Scientist: This site on YjbR, a protein from Actinomycetota, is a helical surface crowded with aspartates and glutamates. Their carboxylates are comfortable in water, so a binder has to compensate for any water it displaces.

The target sequence is: MGLRTVRGVSVDEALRMVLMLPEVDQRQHGKDIGFRVRDRAFAYLCAYDLTMLVKASREDTAALVEDDPRAYKKARASGRIGWVQVRLRKAHEDELGDLITEAWRMTAPPLIVARADLPLC

The starting design, a 90-residue minibinder, is: MKKLEEMSLEEILDLAVRLAPNFDQELVDLKREVLEKVKDPEAAEKVKQRLAVLIEEYRSGKGGRTPEDFKDAVSRALMRAIRRAERAAQ

The two are predicted to dock like this:
Amino acid sequence: MGLRTVRGVSVDEALRMVLMLPEVDQRQHGKDIGFRVRDRAFAYLCAYDLTMLVKASREDTAALVEDDPRAYKKARASGRIGWVQVRLRKAHEDELGDLITEAWRMTAPPLIVARADLPLC
Amino acid sequence: MKKLEEMSLEEILDLAVRLAPNFDQELVDLKREVLEKVKDPEAAEKVKQRLAVLIEEYRSGKGGRTPEDFKDAVSRALMRAIRRAERAAQ
Repeated sequence: MGLRTVRGVSVDEALRMVLMLPEVDQRQHGKDIGFRVRDRAFAYLCAYDLTMLVKASREDTAALVEDDPRAYKKARASGRIGWVQVRLRKAHEDELGDLITEAWRMTAPPLIVARADLPLC
Repeated sequence: MKKLEEMSLEEILDLAVRLAPNFDQELVDLKREVLEKVKDPEAAEKVKQRLAVLIEEYRSGKGGRTPEDFKDAVSRALMRAIRRAERAAQ
């Protein structure tokens, strides 16, 4: 049974997932850690609550919450930004990784995204 | 032309591939993998329902989505279904 079948992502694992993405900058945001690419935020991590707030499309948010309400909730703050709250203890690593990567992709400038999408050997 | 709710999983996957911009081998590969791995009827129905929502929104034009946005959304939905099917098989 591999890590992909076990629920739970540690704070250190979440940090690694975010910080491996191109041009990510982390900054203190109150009690949370904010993550930005070219000064635009795409995720926040609260280590105390073991949650993340991740930018997501309306479709992805609806699907995640409907399919796995233990791990995902629609975010309380609702401005014009779509965000999903993730409970790290309940999330699967592979799914959270994809969510974080997409949040970065939808936030980063197109040229940076295009370079990241090039095939790697 | 069938209504989306009457389509089989393979039929709705074929439609999603046809609606995507240009030929996209990654999407074709994801379709094949869904058909191979998503065997549970309840899981297959969830994939169909999700694809139906994406297709209806895209064809309506109301969301302002590019063909590339549609392809990416479909790809994410299929990958999620595959990962969940792989976990269920373990």

Colleague: Every structure and every change in binding discussed here comes from computation, not measurement. Each candidate is compared with the working design, the best one so far.

Scientist: What happens with R50Y in the binder's third helix, together with A77I and R84K in its fourth?

Colleague: The combination is predicted to be damaging. Originally, binder Arg50 rests on target Ala63 and forms a salt bridge with Glu66, binder Arg84 pairs with target Asp67 and Glu95, and binder Ala77 has no lasting contact. The candidate has no reliable binding geometry, and no single substitution can be blamed.

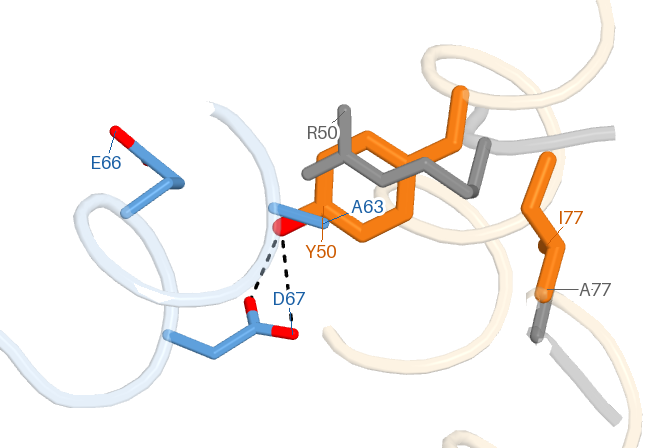
R50Y and A77I near target Ala63, Glu66 and Asp67, with old side chains gray, new ones orange and target residues blue. These views use one predicted model apiece and draw its polar contacts as dashes; the description keeps to bonds found in a majority of the models.

Scientist: And R50Y alone?

Colleague: That is also predicted to be damaging, again without a dependable placement on the target. Tyrosine is neutral and cannot reproduce the salt bridge to target Glu66, which may be why.

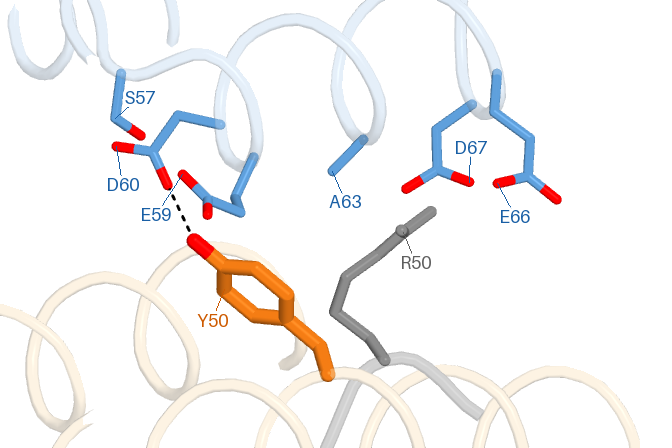
R50Y with target Glu59, Asp60, Ala63, Glu66 and Asp67.

Scientist: What about L30R, Q49K and D72N, in the second, third and fourth helices?

Colleague: Together they are predicted to be advantageous, and this becomes the working design. None of these positions holds a steady target contact before or after. Elsewhere, the backbone of binder Gly63 gains a hydrogen bond to target Arg80, though binder Arg65 also approaches that like charge, and binder Arg87 gains one to the backbone of target Arg4. Each substitution makes the binder more positive, which plausibly suits an acidic surface, but their contributions cannot be separated.

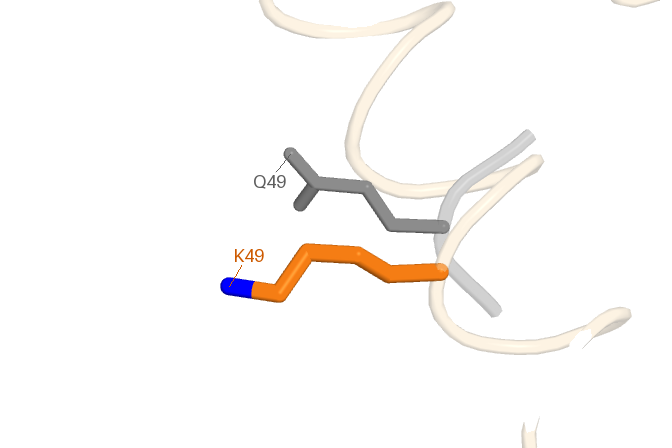
Q49K, with no target residue near enough to draw.

Scientist: How does R76Y, in the fourth helix, fare?

Colleague: It is predicted to be damaging. Binder Arg76 forms salt bridges with target Asp60 and Glu102. Tyrosine lies against both, and against Asp98, but offers no countercharge. Covering carboxylates without pairing them is probably a poor exchange.

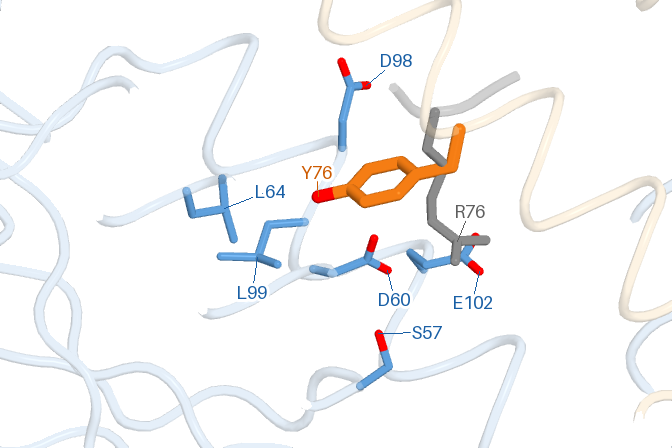
R76Y with target Asp60, Asp98 and Glu102.

Scientist: R87K, near the end of that helix, keeps the charge. What does it do?

Colleague: The prediction is that it is severely damaging. Binder Arg87 lies against target Thr5 and His92, hydrogen-bonds to His92 and the Arg4 backbone, and pairs with Asp94. With lysine, no credible complex emerges. Arginine's flat guanidinium group can donate hydrogen bonds in several directions, and lysine's smaller tip presumably cannot serve the same partners.

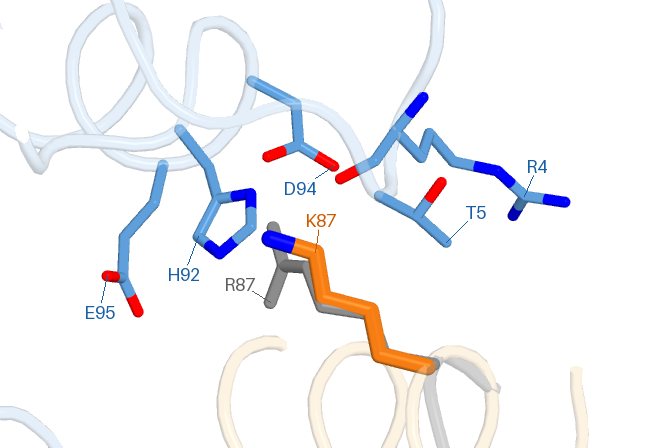
R87K laid onto the earlier design's pose, with target Arg4, Thr5, His92 and Asp94.

Scientist: What does R50H do?

Colleague: Histidine there is predicted to be damaging. It keeps the contact with target Ala63 but loses the salt bridge to Glu66, as might be expected of a shorter, mostly neutral side chain.

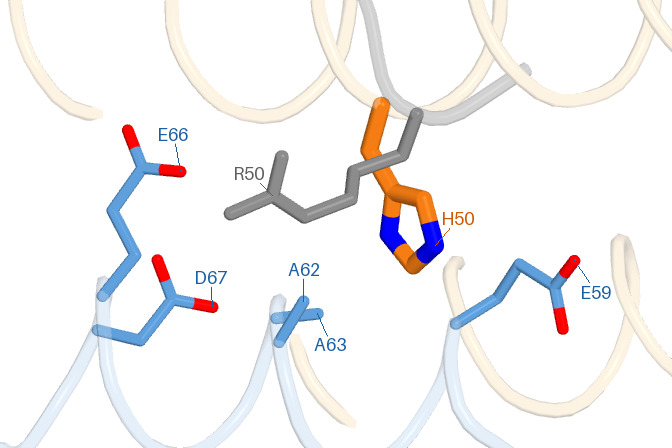
R50H with target Ala63, Glu66 and Asp67.

Scientist: And R50Y on the present working design?

Colleague: Here too it is predicted to be damaging. The ring now settles against target Glu59 and Ala63 and hydrogen-bonds to Asp60, but the Glu66 salt bridge goes, and binder Leu54 loses contact with target Glu59. The new contacts apparently do not repay those losses.

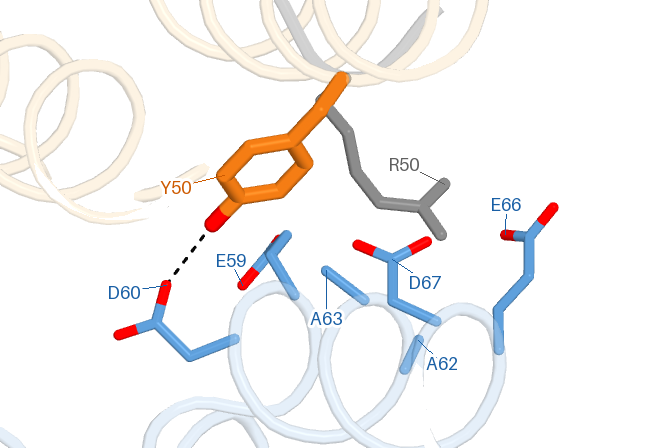
R50Y with target Glu59, Asp60, Ala63 and Glu66.

Scientist: What comes of M79K, in the fourth helix?

Colleague: It is predicted to be strongly advantageous, and it joins the working design. Binder Met79 only grazes target Asp98, whereas lysine forms a salt bridge with it. A similarly long, flexible side chain now ends in a complementary charge, which likely explains the gain. Binder Arg76 also comes to rest on target Cys121, and binder Arg83 on target Glu95.

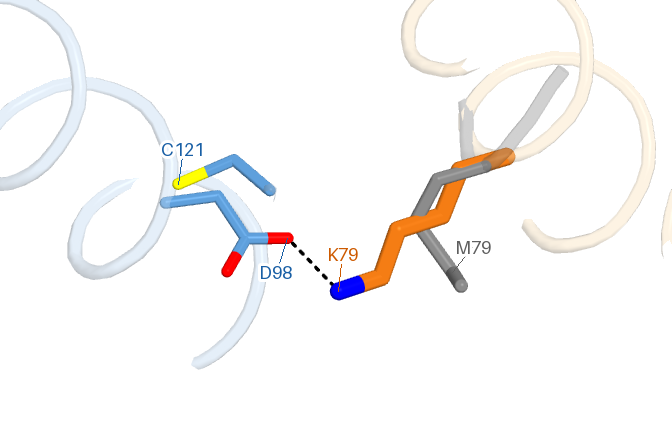
M79K with target Asp98 and Cys121.

Scientist: Suppose R30F and K79Q are combined with R65K, in the loop between the third and fourth helices.

Colleague: That candidate is predicted to be very damaging. Binder Arg30 by now hydrogen-bonds to the backbone of target Cys121, and phenylalanine makes no steady contact. Binder Gln79 touches Cys121 but gives up the salt bridge to target Asp98. Binder Lys65 pairs with target Glu59, which the arginine only brushes. The losses seem to outweigh that gain, though the blame cannot be divided.

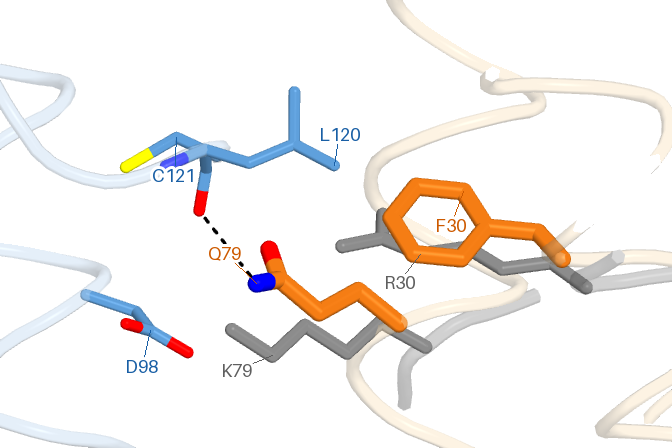
K79Q and R30F with target Asp98, Leu120 and Cys121.

Scientist: What about R50M and L54E in the third helix, along with R84E?

Colleague: They are predicted to be heavily damaging as a set, leaving no trustworthy pose. In the working design, binder Arg50 pairs with target Asp67, binder Leu54 leans on target Glu59, and binder Arg84 pairs with target Glu95. Removing positive charges while placing acids opposite acids probably causes repulsion, but no substitution is isolated.

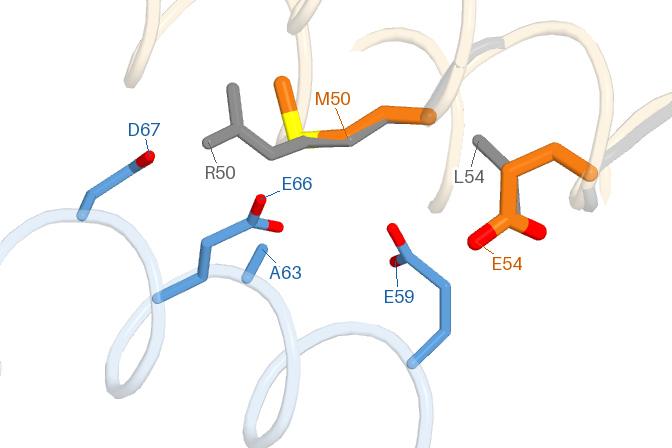
R50M and L54E laid onto the earlier design's pose, with target Glu59, Ala63, Glu66 and Asp67.

Scientist: How does R84K do by itself?

Colleague: Alone it is predicted to be advantageous, so it is carried forward. Binder Arg84 touches target Asp67 but forms its salt bridge with Glu95. Lysine both touches and pairs with Asp67, so the shorter side chain may fit that partner better. Elsewhere, binder Glu26 meets target Leu120, and binder Arg65 pairs with target Glu59, although binder Glu57 also nears that acid.

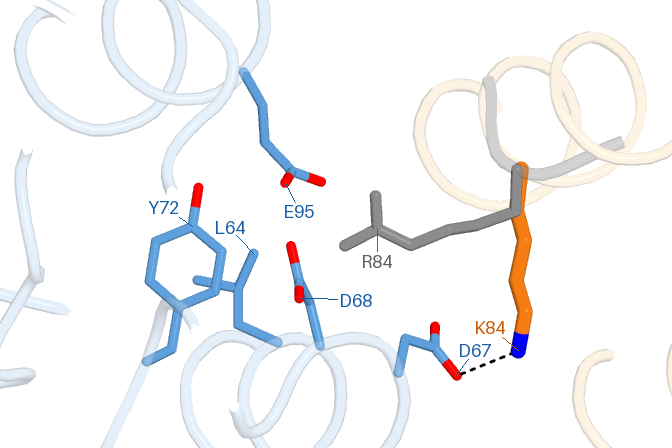
R84K with target Asp67 and Glu95.

Scientist: What is the effect of R50H on this working design?

Colleague: Now it is predicted to be severely damaging. Binder Arg50 here pairs with both target Glu66 and Asp67, while histidine pairs with neither and scarcely reaches Ala63. The arginine has more to lose than before, which may explain the larger penalty.

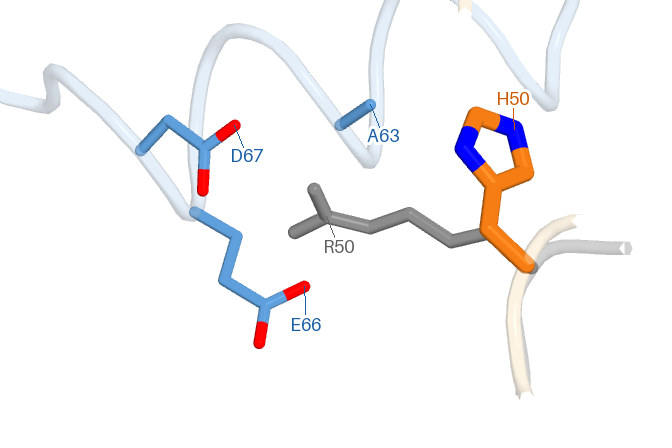
R50H beside target Ala63, Glu66 and Asp67.

Scientist: And R76D?

Colleague: It is predicted to be highly damaging, with no convincing bound arrangement. Aspartate would put a negative charge where binder Arg76 bridges target Asp60 and Glu102. Taken with the tyrosine result, this suggests the position needs a positive charge.

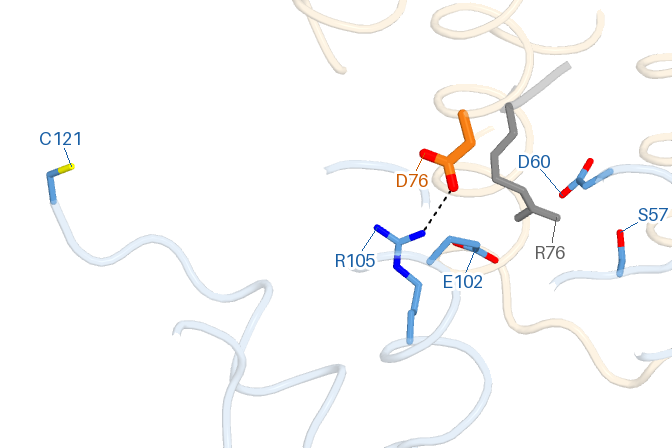
R76D with target Asp60, Glu102 and Cys121.

Scientist: What does G63A do, in the binder's loop?

Colleague: It is predicted to be tolerated, with essentially no change, so the working design keeps glycine. Either residue hydrogen-bonds to target Arg80 through its backbone, which presumably makes the added methyl group unimportant.

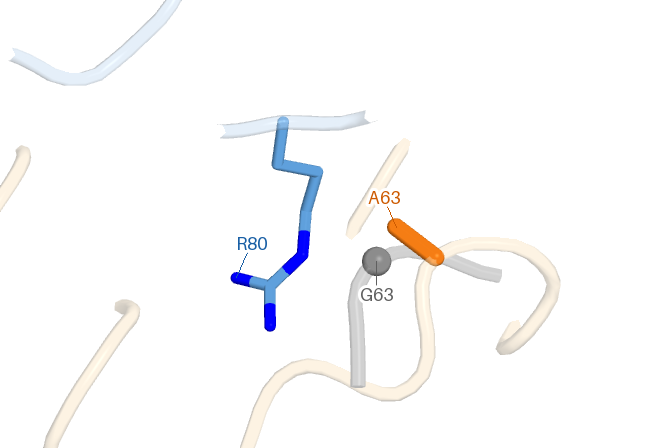
G63A with target Arg80.

Scientist: How about R80F, in the binder's fourth helix?

Colleague: A strongly damaging effect is predicted. Binder Arg80 pairs with target Asp60 and rests on Ala63. Phenylalanine lies against target Ala63, Leu64 and Asp67, but the salt bridge disappears, and binder Arg50 abandons target Glu66 and Asp67 for Asp60. The added nonpolar contact seems not to compensate for disrupting the charge network.

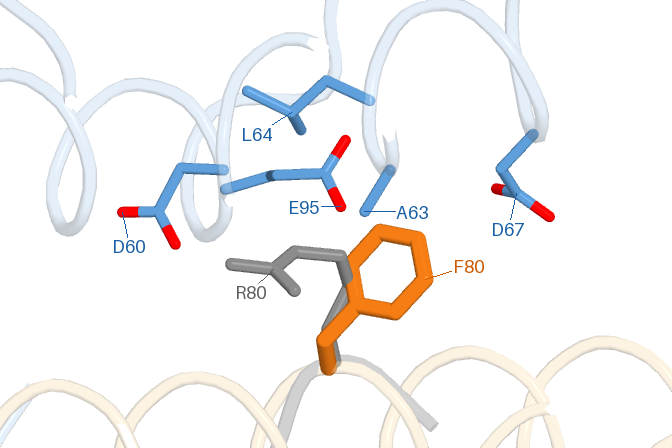
R80F with target Asp60, Ala63, Leu64 and Asp67.

Scientist: What follows from R83E, one turn along?

Colleague: It is predicted to be very damaging. Binder Arg83 forms salt bridges with target Asp94, Glu95 and Asp98. Glutamate would likely be repelled by that whole cluster, and the candidate finds no well-defined position on the target.

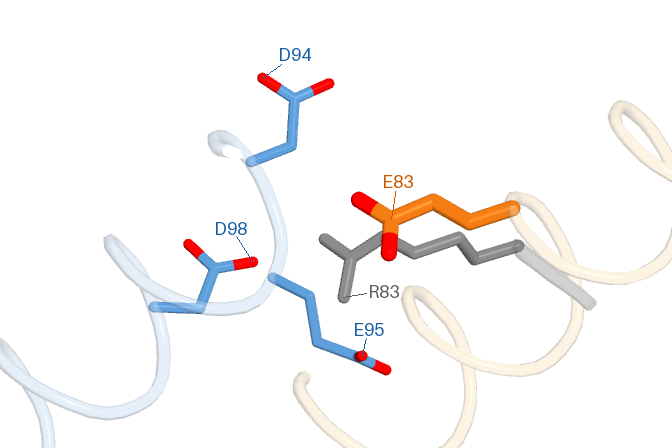
R83E with target Asp94, Glu95 and Asp98.

Scientist: N72D restores a starting residue. How does it fare?

Colleague: The reversal is predicted to be strongly damaging. Binder Asn72 now rests on target Leu120, while aspartate holds no steady contact, and binder Glu26, Arg30 and Ser75 lose their hold on Leu120 too. The side chains are nearly the same shape, so charge is the likely cause: a carboxylate is costly to bury against leucine, especially near an acidic surface.

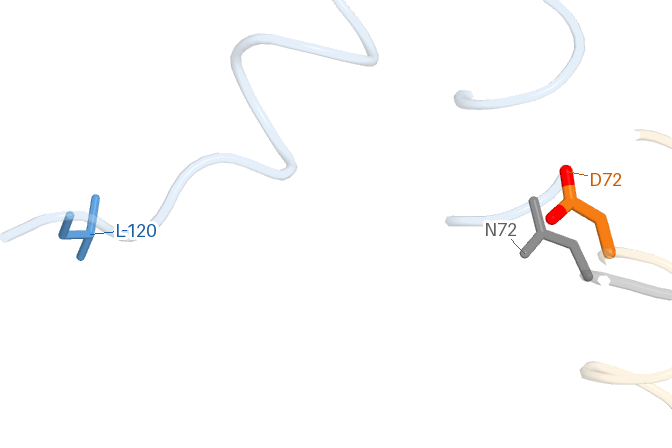
N72D with target Leu120.

Scientist: And E86K, in the fourth helix?

Colleague: That substitution is predicted to be damaging. Binder Glu86 has no persistent contact in the working design, but lysine sits near target Arg4, and binder Ser75 loses contact with target Leu120. Repulsion from Arg4 is a plausible cause, so added positive charge has to suit its neighbors.

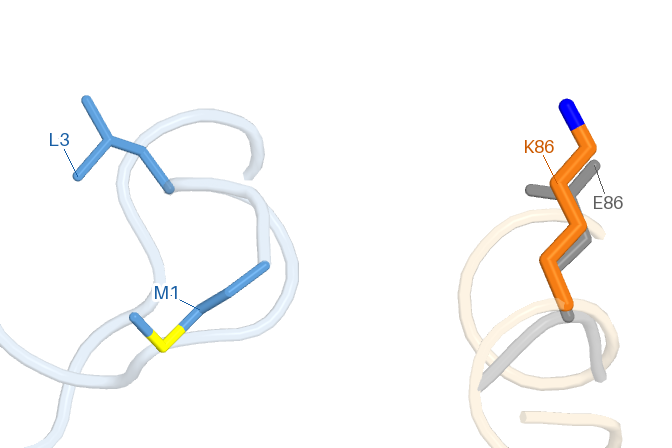
E86K with target Met1 and Leu3.

Scientist: Which design comes out best overall?

Colleague: The one carrying L30R, Q49K, D72N, M79K and R84K. It is predicted to bind far better than the starting design, and its modelled interface is well defined.

Its sequence is: MKKLEEMSLEEILDLAVRLAPNFDQELVDRKREVLEKVKDPEAAEKVKKRLAVLIEEYRSGKGGRTPEDFKNAVSRALKRAIRKAERAAQ

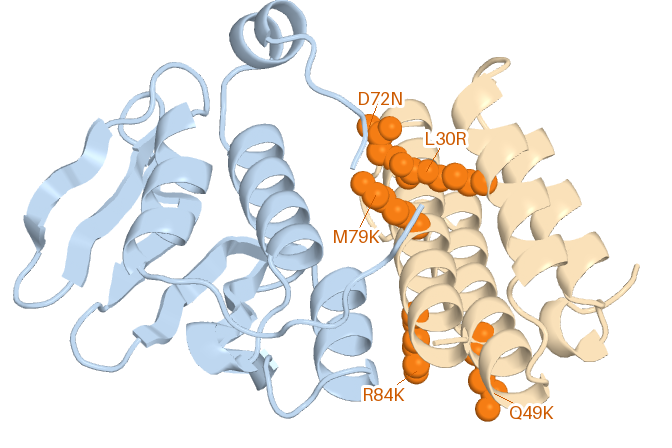
The whole final complex, with the target pale blue, the binder pale orange and side chains that differ from the start as orange spheres.

Scientist: So what does this target want from a binder?

Colleague: The predictions favor long, positive side chains placed against particular carboxylates. The binder's fourth helix carries most of the interface: Arg76 for target Asp60 and Glu102, Lys79 for Asp98, Arg80 for Asp60, Arg83 for Asp94, Glu95 and Asp98, Lys84 for Asp67, and Arg87 for His92 and Asp94. From the third helix, binder Arg50 serves target Glu66 and Asp67. Arginine and lysine are not interchangeable, since lysine is favored at binder position 84 and arginine at 87.

At the target's tail, the predictions favor neutral binder Asn72 against Leu120, with binder Arg30 hydrogen-bonding to the backbone nearby. Binder position 63 accepts glycine or alanine. They disfavor rings in place of the paired arginines, acids at binder positions 72, 76 and 83, and a positive charge at binder position 86, beside the target's own Arg4.